# Shaping a nanobody against UPF0122 protein GX001_03695

The surface that the nanobody covers on UPF0122 protein GX001_03695 is largely helical. It takes in a basic stretch at the amino terminus, a patch of tyrosines and leucines, and an aromatic face bordered by glutamates. Every structure described here, and every effect on binding, is predicted by computation rather than measured.

Target sequence: MLRKLEKYNNLFDVYQKLLTEKQSNYFKMYYQKDYSLQEIADYYHVSRNAVYDQLKKTIAKLSDLEEKLKIVFKNEYRWHQYQRYLETKDEKYLKKMIEMEDENGI

Starting nanobody: QVQLVESGGGLVQPGGSLRLSCAASGITIYLNTMGWYRQAPGKQRELVARSPSYFTAEYADSVKGRFTISRDNDKSTVYLQMNSLKPEDTAVYYCNIEFWDIEGEGDVESWGQGTQVTVSS

Structure prediction before any mutation:
Amino acid sequence: MLRKLEKYNNLFDVYQKLLTEKQSNYFKMYYQKDYSLQEIADYYHVSRNAVYDQLKKTIAKLSDLEEKLKIVFKNEYRWHQYQRYLETKDEKYLKKMIEMEDENGI
Amino acid sequence: QVQLVESGGGLVQPGGSLRLSCAASGITIYLNTMGWYRQAPGKQRELVARSPSYFTAEYADSVKGRFTISRDNDKSTVYLQMNSLKPEDTAVYYCNIEFWDIEGEGDVESWGQGTQVTVSS
């Protein structure tokens, strides 16, 4: 249950405006409100397989967006380097945050 | 379908190094927990290295400082760099992925077939 929620919510939070309304609604019901595939299917008067197919396409789209744009990765990198800085007080971790911002400039 | 293929195992002398590779297909490794496990004859399979994300890794005490897990997300490949190898590292090494199966609505694991690592003089 928690594992289902955690895996994709970071992607959705960043990329949801690039999804269709149907994609977003199915994602919210499945991953955030913890409805089953059958419950979503019953709610929208579609087959369970239609819900499954749409969720697969949504996850593939979120994954493709992240592979190309890397927004979630870059946010996690900055957060991780900041935590390392707080633990060690070593400025190299702040410099690593700047290096990540320059990745596309290299 | 999710498939994992390990490579890079072999025979090596104590103190030597090997790099294991695990190529994944049918799934994005970035979003998922990747791991290396090993099983020596007569023993239970044990964790070697576990990477819940690109930025985090956990190691068995017996390999800390000698082994490093890493990923290349663009190649869908996870690695295990093994340095300062000892005879007790002899085992079959397995790559593992933990992911959520949407259709089955549960967590599942997939495993590779394993690659043999033998450390002997």

Residues are numbered sequentially along each chain, not by an antibody scheme. At the start, the binder's CDR1 loop places Tyr30 against target Glu66 and Phe73, and Leu31 against target Tyr8 and Leu11. CDR2 covers the aromatic face around target Phe73, while CDR3 spans the basic stretch and the patch around target Tyr30 and Tyr52. Each variant is built from the baseline, the best design so far, and compared with it.

## The aromatic face and the basic stretch

Variant 1 combines Tyr30→Ala in CDR1 with Phe55→Trp in CDR2, and predicted binding is essentially unchanged. Alanine gives up the tyrosine's packing and its hydrogen bond to target Glu76. Tryptophan keeps the contacts with target Phe73, Glu76, Tyr77 and His80 and supplies its own hydrogen bond to Glu76, while binder Pro52 gains a backbone hydrogen bond to target Lys7. These effects may offset each other. The starting design remains the baseline.

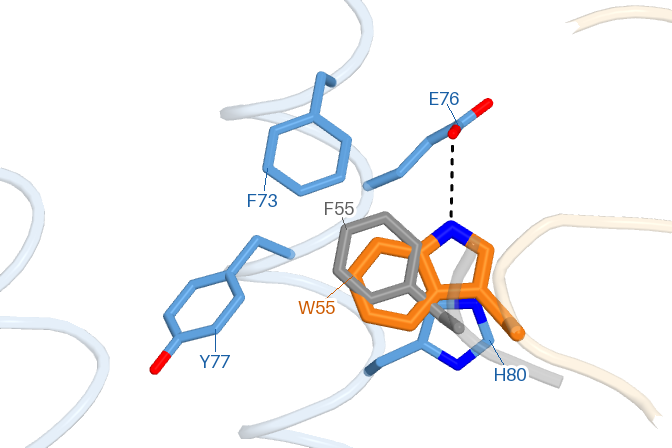
Phe55→Trp beside target Phe73, Glu76, Tyr77 and His80, with the old side chain gray, the new one orange and target residues blue. The close-ups each come from a single predicted structure, whose polar contacts are dashed; a bond that most other predictions lack is treated as absent in the text.

Variant 2, Asp107→Glu in CDR3, gives a predicted gain. The aspartate forms a salt bridge with target Arg3, whereas the glutamate pairs with target Lys4 and lies against both it and Leu2. Binder Trp100 also trades packing on target Lys4 for Leu5 and Tyr30. The extra methylene plausibly lets the acid settle more comfortably along this basic stretch. Glu107 enters the baseline.

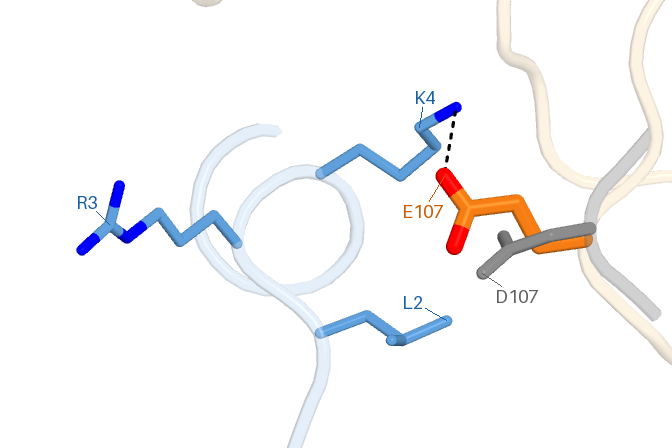
Asp107→Glu with target Leu2, Arg3 and Lys4.

Variant 3 carries Tyr54→Gly and Phe55→Tyr in CDR2, with Glu103→His and Glu105→Trp in CDR3. The modelled interface deteriorates sharply. No reliable binding arrangement emerges, so only the old contacts offer clues. Glycine removes a ring from target Phe73, and tryptophan cannot reproduce the salt bridge between binder Glu105 and target Arg48. Either could matter, as could the other changes, and none is kept.

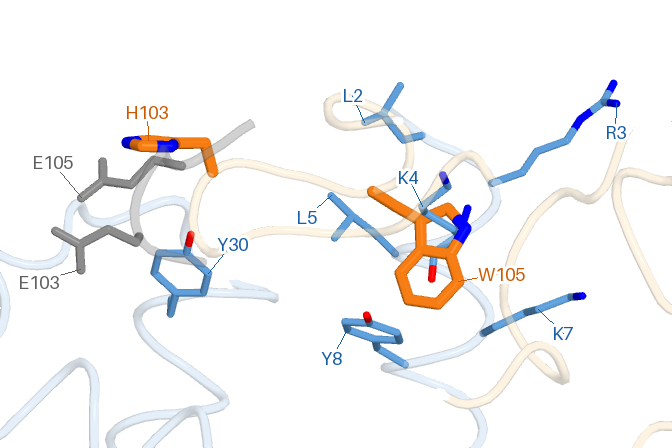
Glu105→Trp and Glu103→His laid onto the baseline pose, with target residues including Arg3, Lys4, Lys7 and Tyr30.

In variant 4, Thr33→Asp in CDR1, Phe55→Leu in CDR2 and Asp101→Ala in CDR3 bring a large predicted loss. The binder can no longer be placed with confidence. Its Thr33 and Asp101 only graze the target in the baseline, whereas Phe55 lies across the aromatic face. Leucine may cover that face less well than a flat ring, although the accompanying changes in charge could also disturb the loops.

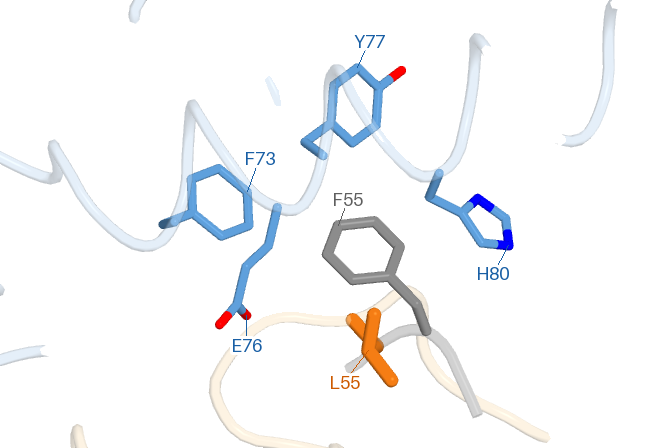
Phe55→Leu with target Phe73, Glu76, Tyr77 and His80.

## The CDR1 footprint and the tyrosine patch

Variant 5 introduces Tyr30→Trp and Asn32→Ser in CDR1, Ser53→Asn in CDR2 and Phe99→Leu in CDR3. The predicted loss is large, and the pose is uncertain. Of the replaced residues, only Tyr30 is firmly engaged, resting on target Glu66 and Phe73 with a backbone hydrogen bond to Lys7. A bulkier indole may fit poorly there, but this variant does not isolate its effect.

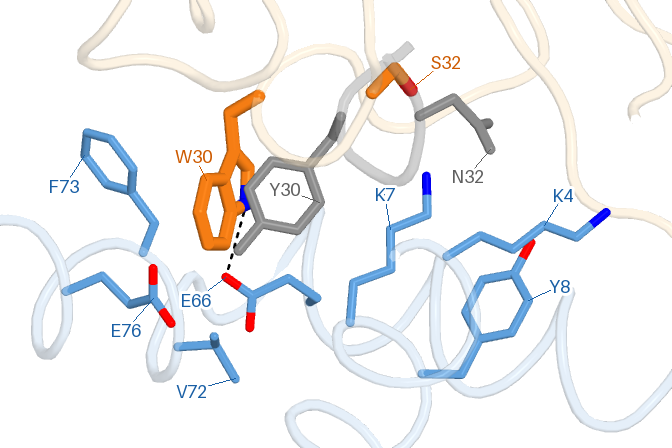
Tyr30→Trp and Asn32→Ser with target residues including Lys7, Tyr8, Glu66 and Phe73.

With Tyr30→Asp alone, in variant 6, the modelled interface deteriorates severely. The new contacts cannot be read reliably, but the change puts a short, negative side chain where a ring lay against target Glu66. Since alanine is tolerated in variant 1, albeit alongside another change, charge repulsion seems a likelier explanation than the missing ring alone.

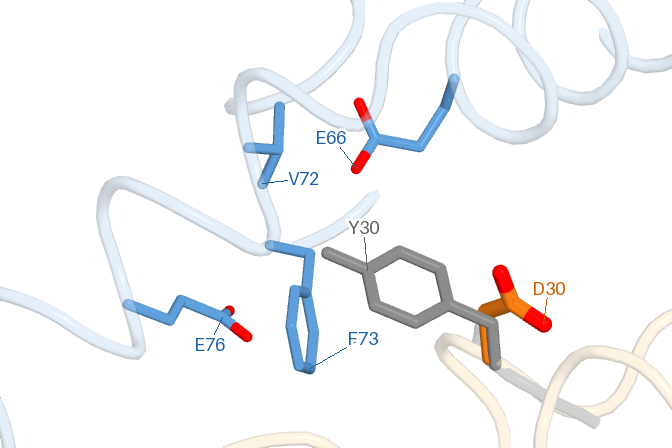
Tyr30→Asp laid onto the baseline pose, with target Glu66, Val72, Phe73 and Glu76.

Variant 7 joins Leu31→Ala in CDR1 to Ile102→Leu and Glu103→Pro in CDR3, at a heavy predicted loss. It has no trustworthy pose. In the baseline, Leu31 sits against target Lys7, Tyr8 and Leu11, Ile102 occupies the tyrosine patch, and the Glu103 backbone hydrogen-bonds to target Arg48. Alanine offers less nonpolar surface, while proline restricts the backbone and removes its amide hydrogen, so either might contribute.

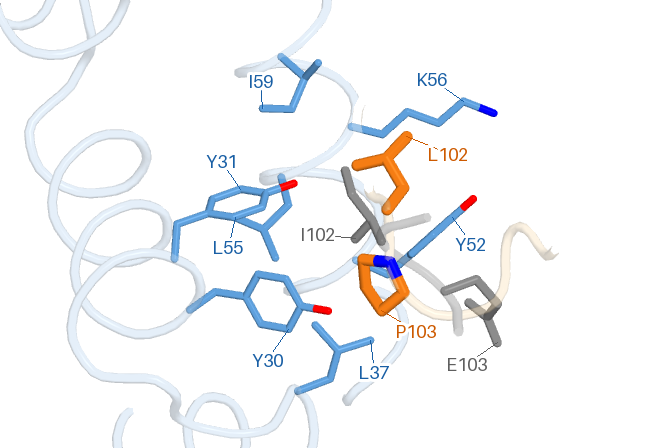
Ile102→Leu and Glu103→Pro with target residues including Tyr30, Tyr52, Leu55 and Lys56.

Variant 8 pairs Tyr30→Ile with Ile102→Leu, and the modelled interface improves. The binder shifts on the target. Its Ile30 meets target Glu66 and Glu67, giving up Phe73 and the backbone bond to Lys7. Binder Leu102 loses a backbone hydrogen bond to target Tyr30, but still packs against Tyr30, Tyr52 and Leu55 and now reaches Lys56. New hydrogen bonds link binder Thr28 to target Ser63 and binder Tyr54 to target Glu66.

The benefit may come from this overall reseating, and both changes are carried forward. The result also suggests that leucine at 102 is not by itself the problem in variant 7.

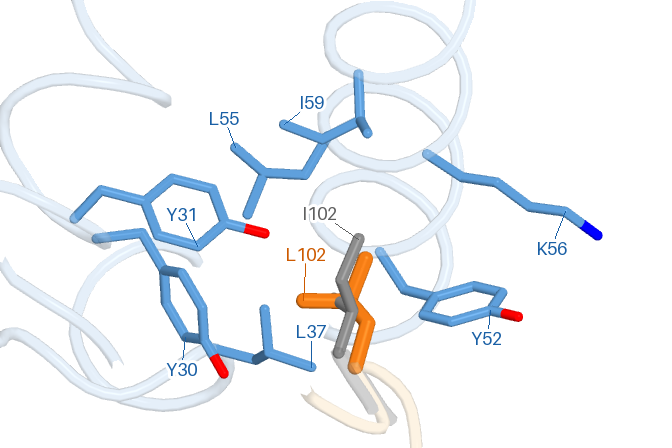
Ile102→Leu with target residues including Tyr30, Tyr52, Leu55 and Lys56.

In variant 9, Ser53→Gly in CDR2 with Glu103→Ala and Val108→Ala in CDR3 yields a predicted gain. Ala103 preserves both the backbone hydrogen bond to target Arg48 and the packing against target Tyr52, so the carboxylate appears dispensable. Binder Gly53 and Ala108 only brush the target. Elsewhere, binder Glu58 replaces Glu107 as the salt-bridge partner of target Arg3, binder Leu31 gains packing on target Lys7, and hydrogen bonds to target Ser63 and Tyr30 disappear. No single change can be credited, and all three join the baseline.

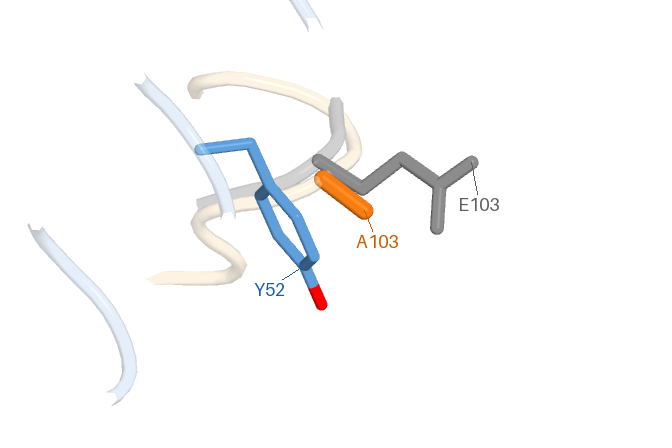
Glu103→Ala with target Tyr52.

## The surface around target Lys7 and Ser63

Variant 10 makes Thr28→Ser and Ile29→Leu in CDR1 and Phe99→Tyr in CDR3. The modelled interface holds about level. Ser28 forms a hydrogen bond to target Glu67, Tyr99 makes a backbone hydrogen bond to target Lys4, and position 29 has no lasting contact before or after. Added hydrogen bonds need not help, perhaps because exposed polar groups are already satisfied by water. The baseline stands.

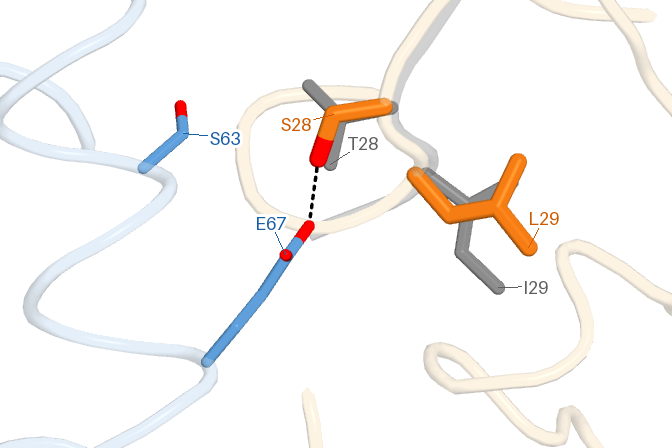
Thr28→Ser and Ile29→Leu with target Ser63 and Glu67.

Variant 11 combines Thr28→Ser and Leu31→Gly with Gly106→Arg in CDR3, for a large predicted loss. Its placement on the target is unresolved. Glycine removes the side chain that rests on target Lys7, Tyr8 and Leu11. Binder Gly106 has no stable contact, but replacing it could restrict the shape of CDR3. These possibilities cannot be separated here.

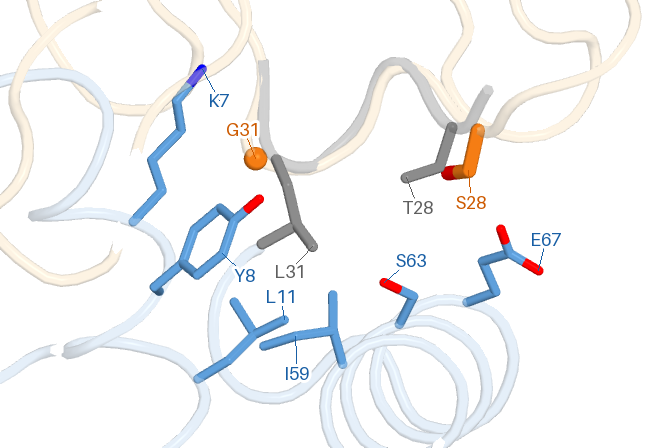
Leu31→Gly and Thr28→Ser laid onto the baseline pose, with target residues including Lys7, Tyr8, Leu11 and Ser63.

When Thr28→Ser and Leu31→Gly come with Ala57→Thr in CDR2, in variant 12, the modelled interface deteriorates markedly. Gly31 only skims target Lys7 and Tyr8, Ser28 stays peripheral, and Thr57 finds no steady partner. Binder Ile30 spreads onto target Leu11 and Ser63, but binder Glu58 loses its salt bridge to target Arg3, and binder Glu105 its packing against target Tyr30. The new packing apparently does not make up for what is lost.

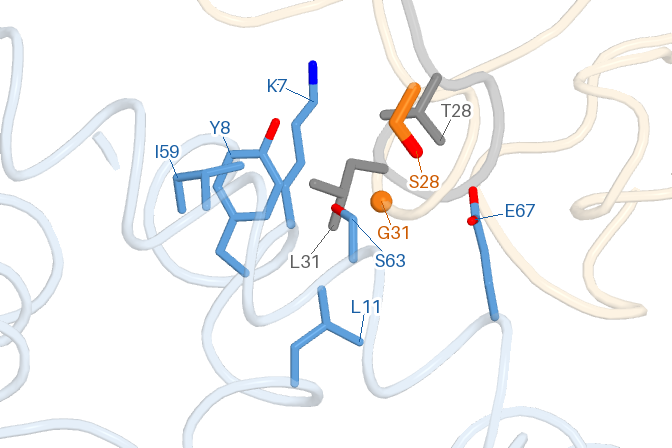
Leu31→Gly and Thr28→Ser with target residues including Lys7, Tyr8, Ser63 and Glu67.

Variant 13 combines Thr28→Ser and Leu31→Gly with Phe99→Tyr and Gly104→Arg in CDR3, for a predicted gain. The Gly31 backbone and neighbouring Asn32 now hydrogen-bond to target Lys7. As in variant 12, binder Ile30 reaches target Leu11 and Ser63, and the Glu58 salt bridge is lost. Binder Ser28 and Tyr99 touch the target only lightly, and Arg104 makes no persistent contact.

All four changes enter the baseline. Because variants 11 and 12 share the same CDR1 changes, the outcome evidently depends on what accompanies them. Tyr99 or Arg104 may act through loop shape, but their contacts do not explain the difference.

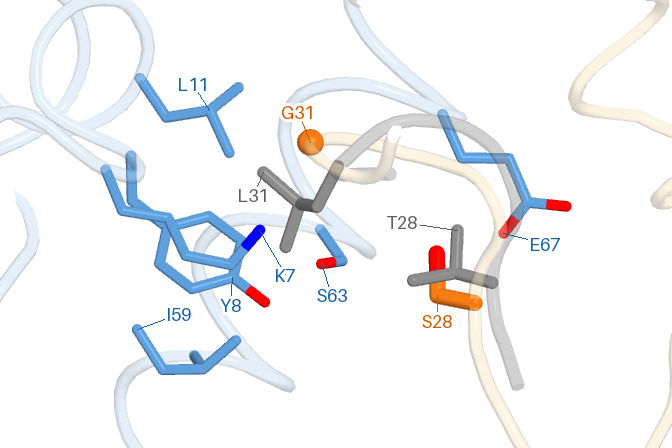
Leu31→Gly and Thr28→Ser with target residues including Lys7, Tyr8, Leu11 and Ser63.

## The polar contacts at target Glu66 and Arg48

A large predicted loss follows Asn32→Thr in CDR1 and Tyr54→Lys in CDR2, which make up variant 14. No dependable pose is found. In the baseline, Asn32 bonds to target Lys7, while Tyr54 hydrogen-bonds to target Glu66 and lies against it, Val72 and Phe73. Lysine could in principle pair with the glutamate, but it lacks the ring's broad surface, and threonine may not reach as asparagine does.

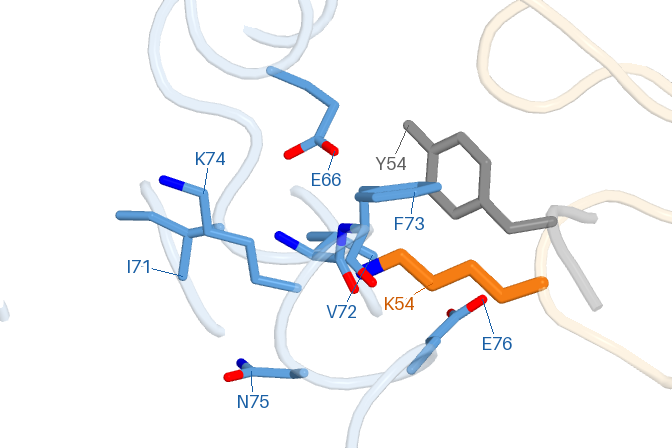
Tyr54→Lys laid onto the baseline pose, with target residues including Glu66, Val72 and Phe73.

Variant 15 alters CDR3 with Glu98→Gly, Tyr99→Arg and Glu105→Asp, and the modelled interface deteriorates greatly. Glu105 forms a salt bridge with target Arg48, hydrogen-bonds to target Tyr30 and the Leu37 backbone, and packs against both. The shorter Asp105 keeps only the Tyr30 hydrogen bond and pairs with target Lys4 instead. Binder Trp100 also loses its packing on target Lys7. Reach probably matters at 105, although the changes at 98 and 99 also make the loop more positive beside the basic stretch.

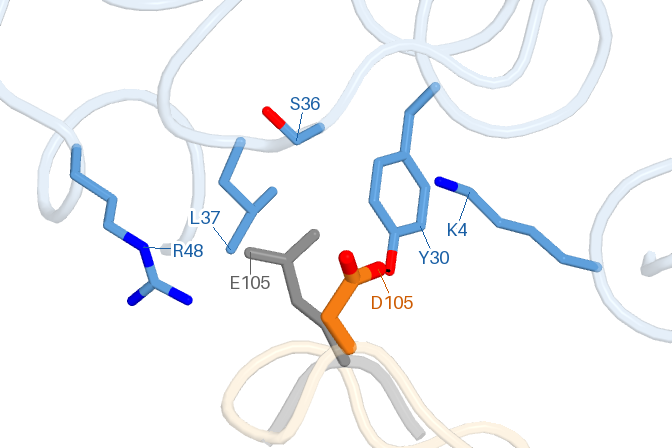
Glu105→Asp with target Lys4, Tyr30, Ser36, Leu37 and Arg48.

In variant 16, Ser28→Asn in CDR1 and Tyr54→Met in CDR2 produce a steep predicted loss. Methionine retains contact with target Phe73 but loses Val72 and Glu66, including the hydrogen bond. Asn28 packs against target Ser63 as binder Ile30 leaves it, and binder Asn32 no longer bonds to target Lys7. Together with variant 14, this suggests that tyrosine suits position 54, though both variants also disturb CDR1.

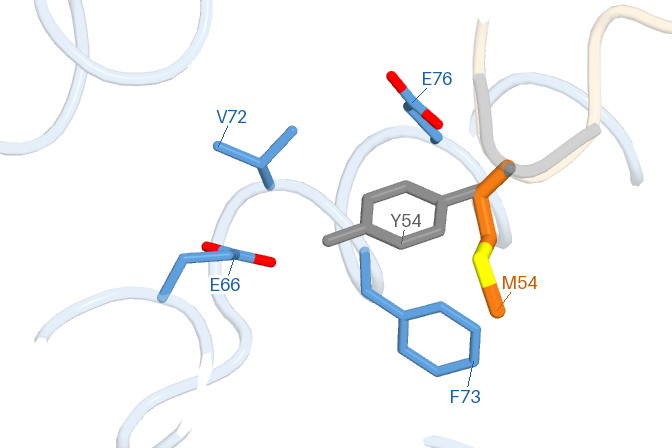
Tyr54→Met with target Glu66, Val72, Phe73 and Glu76.

## The centre of the tyrosine patch

Variant 17 makes the single CDR3 change Leu102→Thr, and the modelled interface deteriorates drastically. Leucine nestles among target Tyr30, Tyr52, Leu55 and Lys56, whereas the threonine variant has no well-defined pose. A shorter side chain bearing a hydroxyl probably fills this largely nonpolar site poorly.

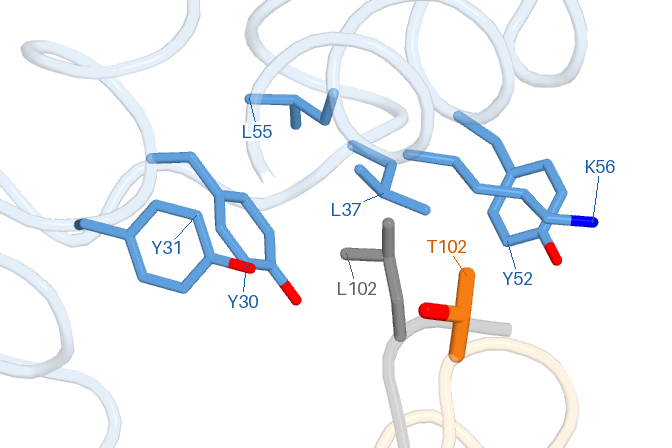
Leu102→Thr laid onto the baseline pose, with target residues including Tyr30, Tyr52, Leu55 and Lys56.

Variant 18, Leu102→Ala, also gives a large predicted loss and leaves the pose in doubt. Alanine adds no polar group, so polarity alone cannot account for both results. As isoleucine and leucine both pack here, the simplest inference is that the site needs nonpolar bulk. Leu102 stays.

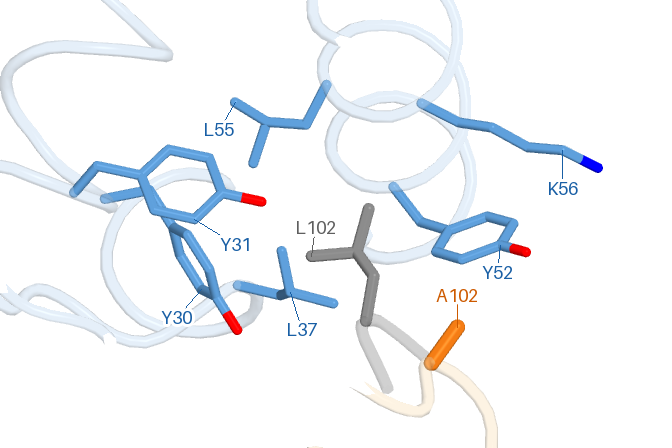
Leu102→Ala laid onto the baseline pose, with target residues including Tyr30, Tyr52, Leu55 and Lys56.

## The whole interface

The best design is variant 13, which includes the changes from variants 2, 8 and 9. Its interface is modelled with confidence and shows a large predicted gain over the start.

Final nanobody: QVQLVESGGGLVQPGGSLRLSCAASGISIIGNTMGWYRQAPGKQRELVARSPGYFTAEYADSVKGRFTISRDNDKSTVYLQMNSLKPEDTAVYYCNIEYWDLAREGEAESWGQGTQVTVSS

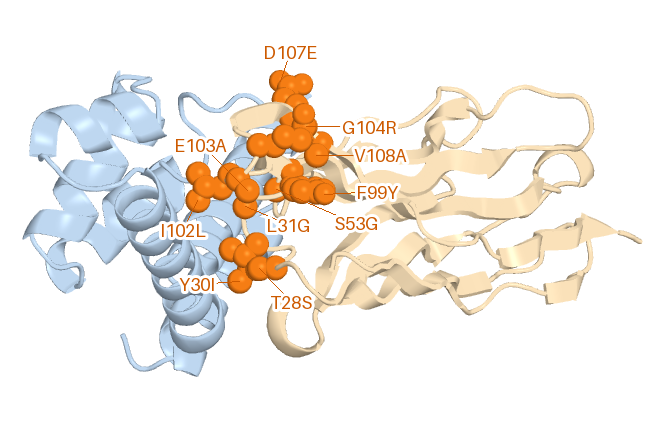
The final complex, with the target pale blue, the binder pale orange and side chains that differ from the start as orange spheres.

The predictions favor a large aliphatic side chain at binder position 102, set among target Tyr30, Tyr52 and Leu55. Around it, the preferred CDR3 has Trp100 bridging target Tyr30 and the basic stretch, Glu105 reaching target Leu37 and Arg48, and glutamate rather than aspartate at 107. Alanine suffices at 103, where the backbone makes the hydrogen bond.

In CDR2 they favor aromatic rings: Tyr54, which serves both target Glu66 and Phe73, and phenylalanine or possibly tryptophan at 55. In CDR1 they favor an uncharged residue such as isoleucine at 30, with Gly31 and Asn32 bonding to target Lys7, although glycine at 31 fares well only in the combination that includes binder Tyr99 and Arg104.

The clearest things to avoid are aspartate at binder position 30 and a small or polar residue at 102. Removing the rings at 54 or 55 and replacing Glu105 also look unfavorable, though that evidence comes only from combined changes.